Client: The target is a universal stress protein from Chloroflexota, perhaps only one domain of it. Its sequence is: MKVSSVLVSVSGDSCDEEMVRLACDLLESSRSMIHILYVIEVERGFPVDAEVTPAAAKGEQVLKDMESVARNYKCQMEAKLVQARKAGTAVVQEAVDKGVDAIVVGTSYKRPFGSYSLGESIPYILKNAPCRVIVSRDPAELEQTRLG
The starting binder is a 64-residue minibinder: MYIIVYIPTKDEEDAERFANEIYSTLQSIHGGRVKREGVISTENAYIVYFRILDDEEYRRYRRQ

Here is the predicted structure of the unmutated complex.
């Protein structure tokens, strides 16, 4: 089975590049599309469109770097920066809106996989995504677990 | 690094085909550092996981 459209959620993490490469390698042709998404979470107590200039600048730089990685591949690409209350909800909504065949997400700097202590994003995405989900787990999380 | 693949299907054959595609893709990127670590079958999904060895782990793996 081939994948023609993939959503990759990036966060400025060392795993971002590996996720983008994996996504691009799964795509079979120049007619295939990679969607690269950066989500800024805005806490309640602030408007969802609140000032986020430093975060937006970081997000734009991350997206620019990941576009550079994707440019080495034949697929088409789109990059998008969004502000949302919850990253998991934004990822699922984007996957639905774009009709992607798979979601690629990372769990860097979060609690070990297999626990709902990973916060809401990964469990929510796994429960609600309309497609396959690929989760990349950063060795740094294993390092934190070992020390605890 | 772990790569965990959630495949929401009851069709085992379909899940295996996708898992094999991921495995093949990971091998093209990482070569012999890729290990298929296992699969978990649930009521409505298959969860397949792979490990990508870092330099220290790979050196130990090769020495046997």
Where on the target does it sit?

Consultant: It uses two surfaces. The binder's first strand runs beside the target strand from Arg132 to Arg137, joined by backbone hydrogen bonds, while its first helix lies against a target helix spanning Glu18 to Leu26. The site mixes greasy residues (Leu22, Leu26, Leu126, Ile134) with acidic ones (Glu18, Asp25, Glu28) and basic ones (Arg132, Arg137). Everything here, structures and binding outcomes alike, is predicted from modeled complexes, not measured.

Client: Start on the strand, with Ile7Tyr. What does this swap do?

Consultant: Ile7 only grazes the target's Arg132. With Tyr there, predicted affinity is lower, so Ile7 stays. The model offers no trustworthy placement for the new residue, and the contacts leave the drop unexplained.

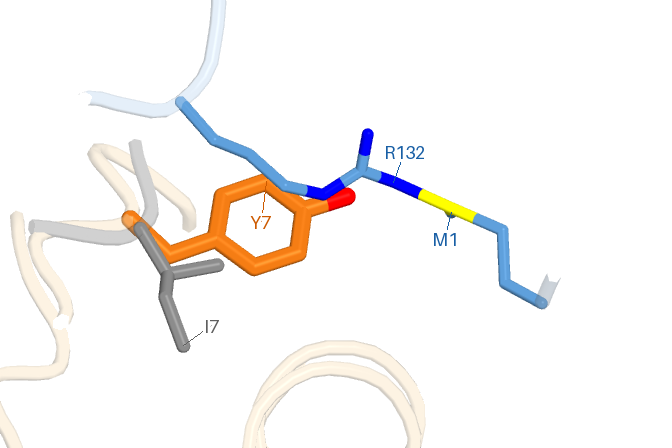
Ile7Tyr laid onto the earlier design's pose, with the old side chain gray, the new one orange, and the target's Met1 and Arg132 blue. These views use one predicted model apiece and draw its polar contacts as dashes; the text follows the consensus of the predictions, so the two can differ.

Client: And Ile4Val?

Consultant: Ile4 shares a backbone hydrogen bond with the target's Val135. The mutant is far less likely to bind, by the model, and is dropped. Its pose is too uncertain to read contacts from. Val is a shorter greasy side chain, so it may simply fill less space.

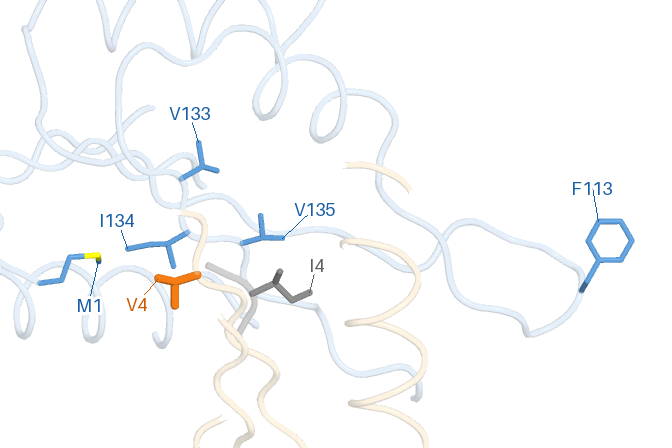
Ile4Val beside the target's Met1, Phe113, Val133, Ile134 and Val135.

Client: At the strand's start, what about Tyr2Asp?

Consultant: Tyr2 is held by a backbone hydrogen bond with the target's Arg137, which any residue could in principle make. Predicted affinity rises by a large margin, and Asp2 enters the parent sequence. The backbone bond remains, and Asp2 adds a salt bridge with Arg137 and packs against it. Opposite charges probably explain the gain.

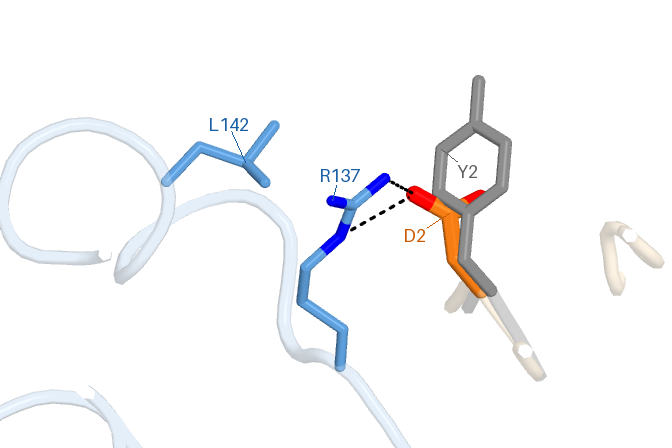
Tyr2Asp beside the target's Arg137 and Leu142.

Client: Over to the helix: Glu21Arg.

Consultant: Glu21 rests on the target's Leu26, in an area that also holds the acidic Glu28. This swap is predicted to be helpful, and Arg21 joins the parent sequence. Arg21 still touches Leu26, hydrogen-bonds to that residue's backbone and forms a salt bridge with Glu28. A positive charge likely suits this acidic corner better than a negative one.

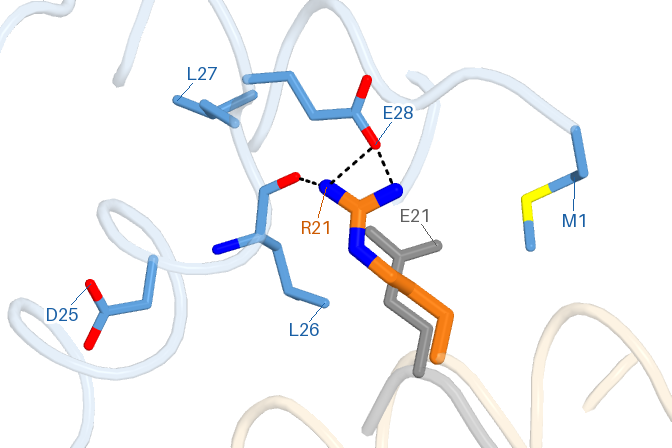
Glu21Arg beside the target's Met1, Asp25, Leu26, Leu27 and Glu28.

Client: Now three swaps together: Tyr6Leu/Pro8Lys/Leu26Gly.

Consultant: Tyr6 packs on the target's Leu126 and Val133 and shares a backbone hydrogen bond with Val133. Pro8 covers Cys131 and Arg132, and the binder's Leu26 sits on Leu22. Predicted affinity is far lower, and the parent sequence stands. None of the three new residues is placed reliably. Gly26 has no side chain to cover Leu22, and Lys8 brings a positive charge near Arg132, but the trio can't be separated.

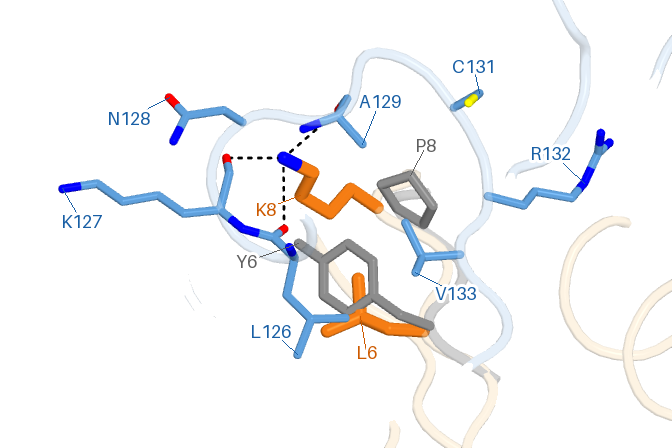
Tyr6Leu and Pro8Lys beside the target's Leu126, Lys127, Asn128, Ala129, Cys131, Arg132 and Val133.

Client: What of Ile3Val?

Consultant: Ile3 packs on the target's Ser136. The swap is predicted to be harmful, so Ile3 stays. Val3 makes only faint contact with Ile134, Val135 and Ser136, perhaps because it is smaller.

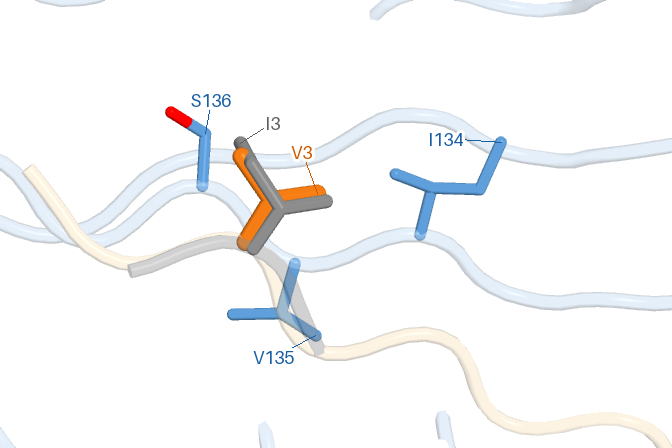
Ile3Val beside the target's Ile134, Val135 and Ser136.

Client: Another triple, on the helix: Arg21Gln/Ile22Val/Leu26Trp.

Consultant: Arg21 has its Glu28 salt bridge and its hold on the target's Leu26. Ile22 packs on Leu26 and Ile134, and the binder's Leu26 on Leu22. Predicted affinity is essentially unchanged, and the parent sequence is kept. Gln21 makes only light contact, Val22 keeps both of its partners, and Trp26 reaches Glu18 as well as Leu22. Elsewhere Asp2 loses its salt bridge, while the binder's Met1 gains contacts. Gains and losses may cancel, but the contacts can't prove it.

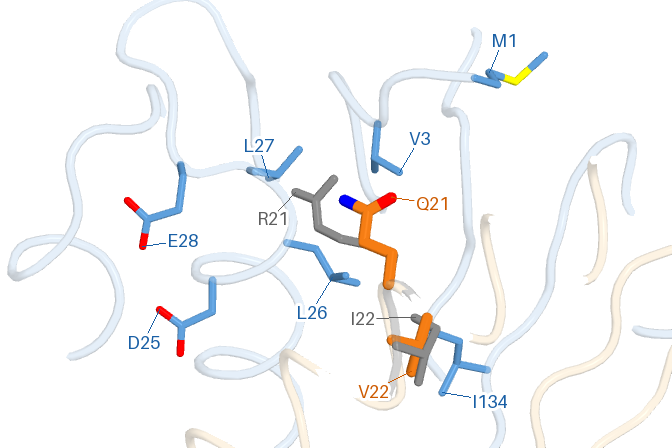
Arg21Gln and Ile22Val beside the target's Met1, Val3, Asp25, Leu26, Leu27, Glu28 and Ile134.

Client: Ile3Val returns in Ile3Val/Thr25Ala/His30Tyr. How does that combination do?

Consultant: Thr25 packs on the target's Leu22 and Asp25, and His30 packs on Glu18 with a hydrogen bond to it. Together the swaps are predicted to be harmless, and the parent sequence stays. Val3 again touches weakly, Ala25 keeps only Asp25, and Tyr30 packs on Glu18 without the hydrogen bond. The binder's Ser28 gains a hydrogen bond to Asp25. Since Ile3Val alone is harmful, something here may offset it, though the mutant doesn't show what.

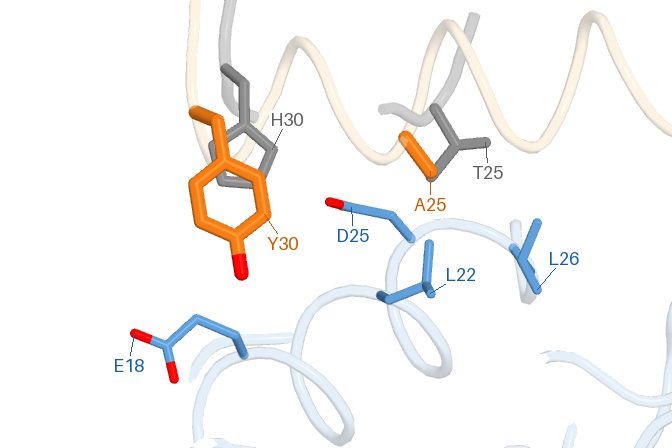
Thr25Ala and His30Tyr beside the target's Glu18, Leu22, Asp25 and Leu26.

Client: Phe18Lys?

Consultant: Phe18 packs on the target's Met1, Val3, Arg132 and Ile134. With Lys, predicted affinity falls steeply, and Phe18 remains. No dependable contacts emerge for Lys18. A charged side chain probably suits this largely greasy pocket poorly, particularly beside the positive Arg132.

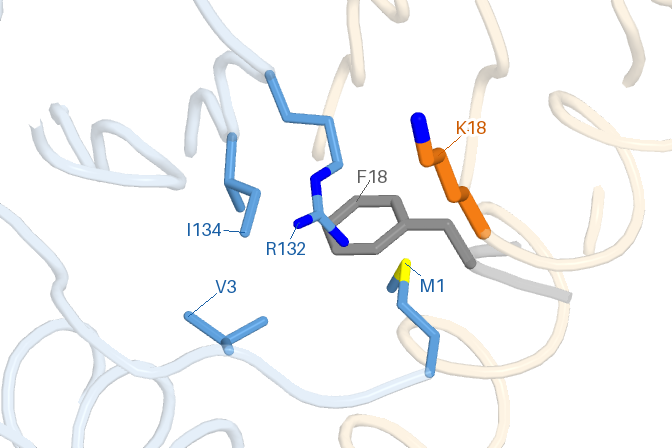
Phe18Lys beside the target's Met1, Val3, Arg132 and Ile134.

Client: Then a gentler change there, in company: Met1His/Ile4Val/Phe18Tyr.

Consultant: The binder's Met1 packs on the target's Glu18; Ile4 and Phe18 hold the places already described. This mutant is much less likely to bind, by the model, and is set aside. Its new contacts can't be read with confidence. Ile4Val is strongly harmful alone and could account for the fall, so His1 and Tyr18 remain unjudged.

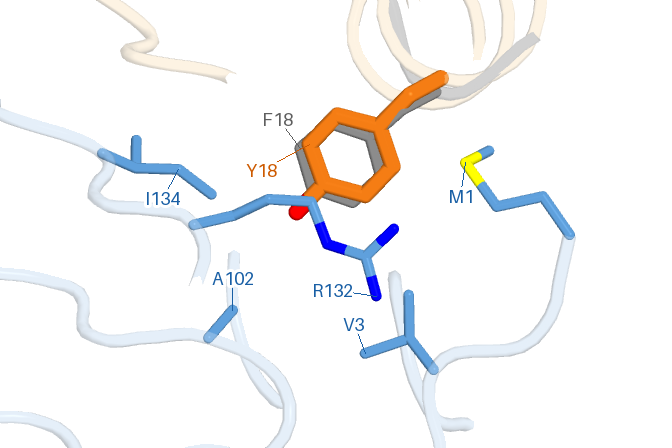
Phe18Tyr beside the target's Met1, Val3, Ala102, Arg132 and Ile134.

Client: Thr25Ser, by itself?

Consultant: Thr25 touches the target's Leu22 and Asp25. The swap is predicted to be helpful, and Ser25 enters the parent sequence. It gives up Leu22 but packs on Asp25 and Leu26 and hydrogen-bonds to Asp25. That polar contact with an acidic residue is the likely benefit.

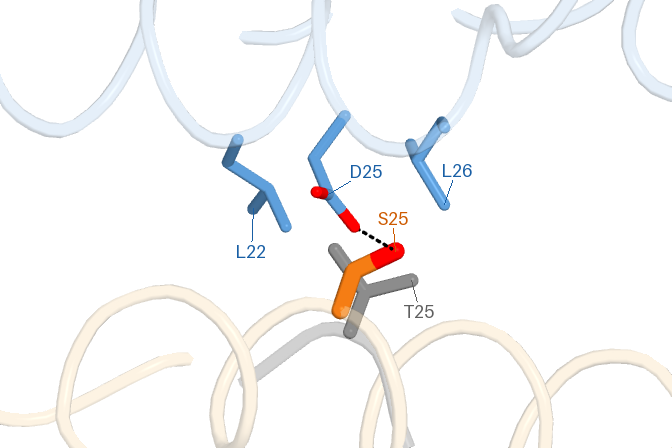
Thr25Ser beside the target's Leu22, Asp25 and Leu26.

Client: What about Asp14Glu, which keeps the charge?

Consultant: Asp14 lies at the edge, just brushing the target's Met1 and Arg132. Predicted affinity holds level, so Asp14 stays. The longer Glu14 does form a salt bridge with Arg132, yet no gain follows; the contacts don't say why.

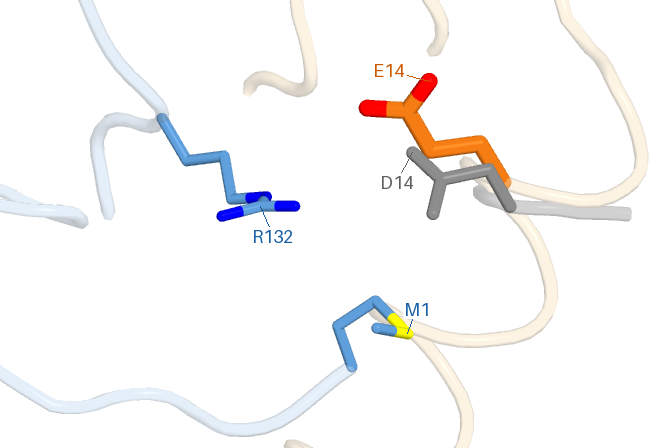
Asp14Glu beside the target's Met1 and Arg132.

Client: And His30Tyr alone?

Consultant: His30 packs on the target's Glu18 and hydrogen-bonds to it. The swap is predicted to be harmless, and the parent sequence is unchanged. Tyr30 loses the hydrogen bond but still packs on Glu18, which may be enough.

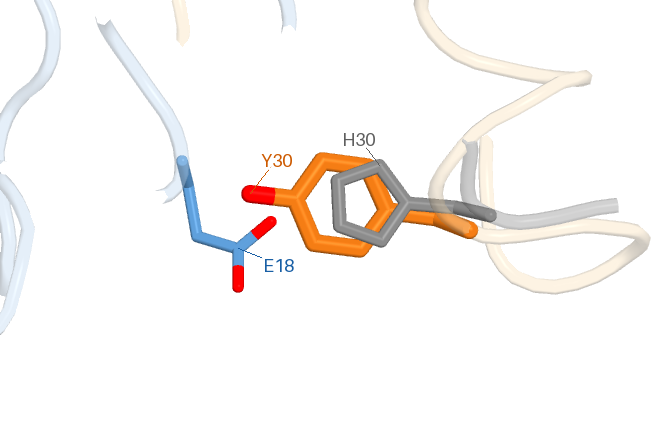
His30Tyr beside the target's Glu18.

Client: Arg21Phe puts a greasy ring near that acidic corner. Does it work?

Consultant: Arg21 packs on the target's Leu26 and Glu28, bridges to Glu28 and hydrogen-bonds to the backbone of Asp25. Predicted affinity is lower with Phe, and Arg21 stays. Phe21 gains Met1 and Val3 and keeps Leu26, but Phe18 loses Val3 and Ile22 loses Ile134. A nonpolar ring also can't answer the acidic charges, a likely part of the cost.

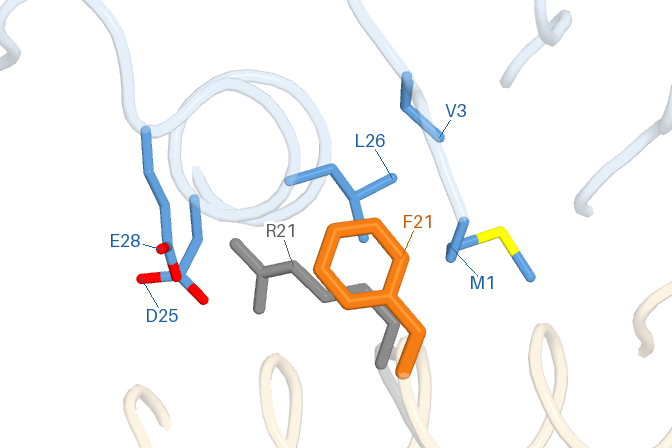
Arg21Phe beside the target's Met1, Val3, Asp25, Leu26 and Glu28.

Client: Try Tyr6Ile/Pro8Asp/Arg21Tyr.

Consultant: Tyr6 covers the target's Leu126 and Val133, Pro8 covers Cys131 and Arg132, and Arg21 holds the acidic corner. The mutant is less likely to bind, by the model, and isn't adopted. Ile6 keeps the backbone hydrogen bond and Leu126 but no longer packs on Val133. Asp8 scarcely meets Arg132. Tyr21 gains several contacts, including hydrogen bonds to the backbones of Val3 and Leu26, but loses the salt bridge. Which swap costs most is unresolved.

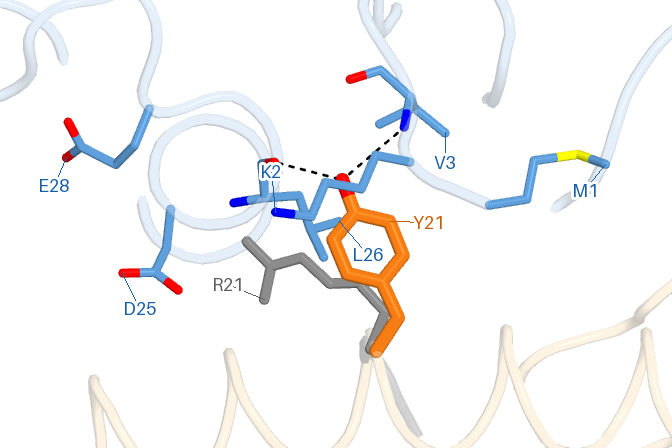
Arg21Tyr beside the target's Met1, Lys2, Val3, Asp25, Leu26 and Glu28.

Client: Next, Ile4Met/Ile22Val/His30Tyr.

Consultant: Ile4 has its backbone bond to the target's Val135, Ile22 packs on Leu26 and Ile134, and His30 sits on Glu18. Predicted affinity is higher, and all three swaps enter the parent sequence. Met4 keeps the backbone bond and packs on Leu126 and Val135, Val22 touches more lightly, and Tyr30 still packs on Glu18. His30Tyr alone is neutral, so Met4's greasy reach is a plausible source of the gain, but Met4 and Val22 aren't tested separately.

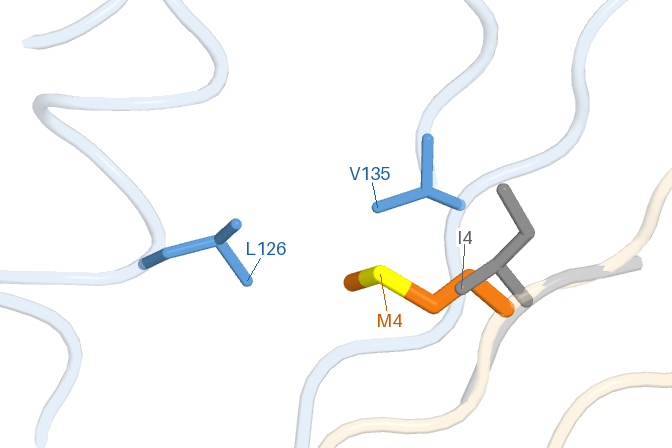
Ile4Met beside the target's Leu126 and Val135.

Client: And Ile7Glu/Phe18Trp/Arg21Leu?

Consultant: Ile7 grazes the target's Arg132, Phe18 fills its pocket, and Arg21 now bridges to both Asp25 and Glu28. Predicted affinity is far lower, and the parent sequence stands. Glu7 gains a salt bridge with Arg132 and Trp18 adds Ala102, but Leu21 keeps only Met1. Losing Arg21's charge may contribute; the three can't be untangled.

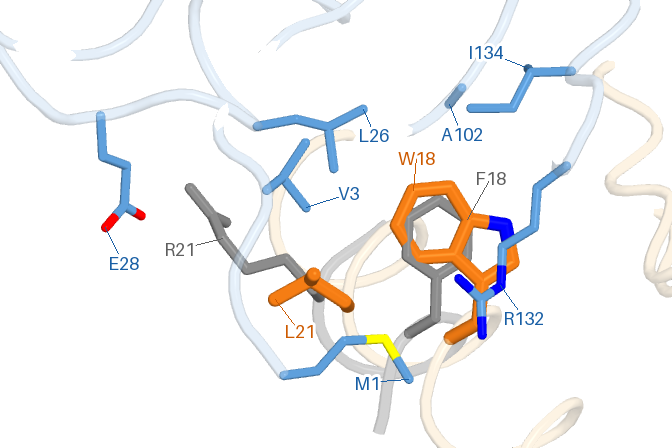
Phe18Trp and Arg21Leu beside the target's Met1, Val3, Leu26, Glu28, Ala102, Arg132 and Ile134.

Client: Arg21Gln, on its own?

Consultant: Arg21 has those two salt bridges, a hydrogen bond to Asp25's backbone, and packing on the target's Met1 and Leu26. Yet the swap is predicted to be harmless, and Arg21 is retained. Gln21 just skims Met1, Val3 and Leu26. A neutral polar side chain seems tolerable here, so the salt bridges may add little.

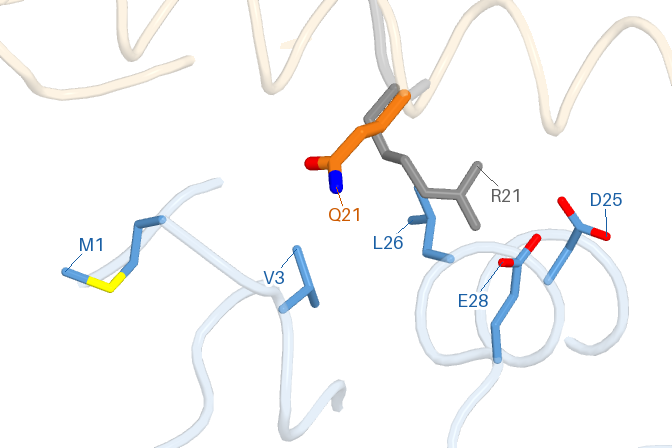
Arg21Gln beside the target's Met1, Val3, Asp25, Leu26 and Glu28.

Client: Which sequence comes out on top?

Consultant: The parent sequence carrying Asp2, Met4, Arg21, Val22, Ser25 and Tyr30, whose predicted affinity is far higher than the starting binder's: MDIMVYIPTKDEEDAERFANRVYSSLQSIYGGRVKREGVISTENAYIVYFRILDDEEYRRYRRQ

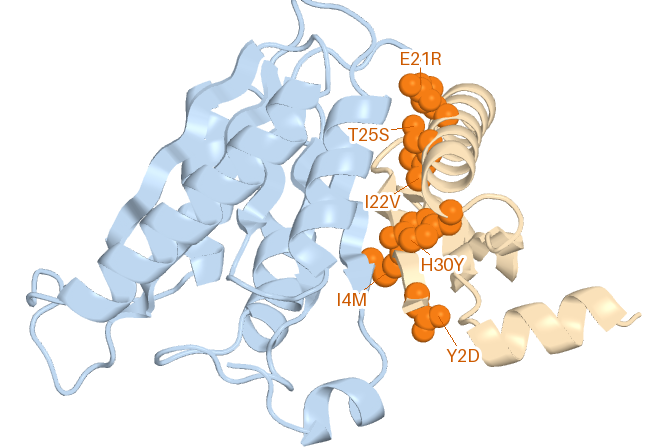
The whole final complex, with the target pale blue, the binder pale orange, and side chains that differ from the start shown as orange spheres.

Client: So what does this target want from a binder?

Consultant: On the strand, the predictions favor an acid at position 2, facing Arg137, though the final model retains only the backbone bond there, so the salt bridge's share is uncertain. They favor Ile at 3, and a longer greasy side chain, Ile or Met, at 4; Val4 is strongly disfavored. Tyr6 and Pro8 are best left alone, since both mixed mutants changing them do worse, though neither position is isolated. Ile7 is also safest kept.

On the helix, they favor Phe18 in its greasy pocket, with Lys clearly disfavored. Position 21 wants Arg or Gln beside the acidic corner, not Glu or Phe. Ser suits 25, near Asp25. Leu26 covers the target's Leu22, and either His or Tyr serves at 30.

What to avoid is shortening the greasy strand residues, putting a positive charge in Phe18's pocket, or counting contacts as proof: Glu14 gains a salt bridge and no predicted affinity.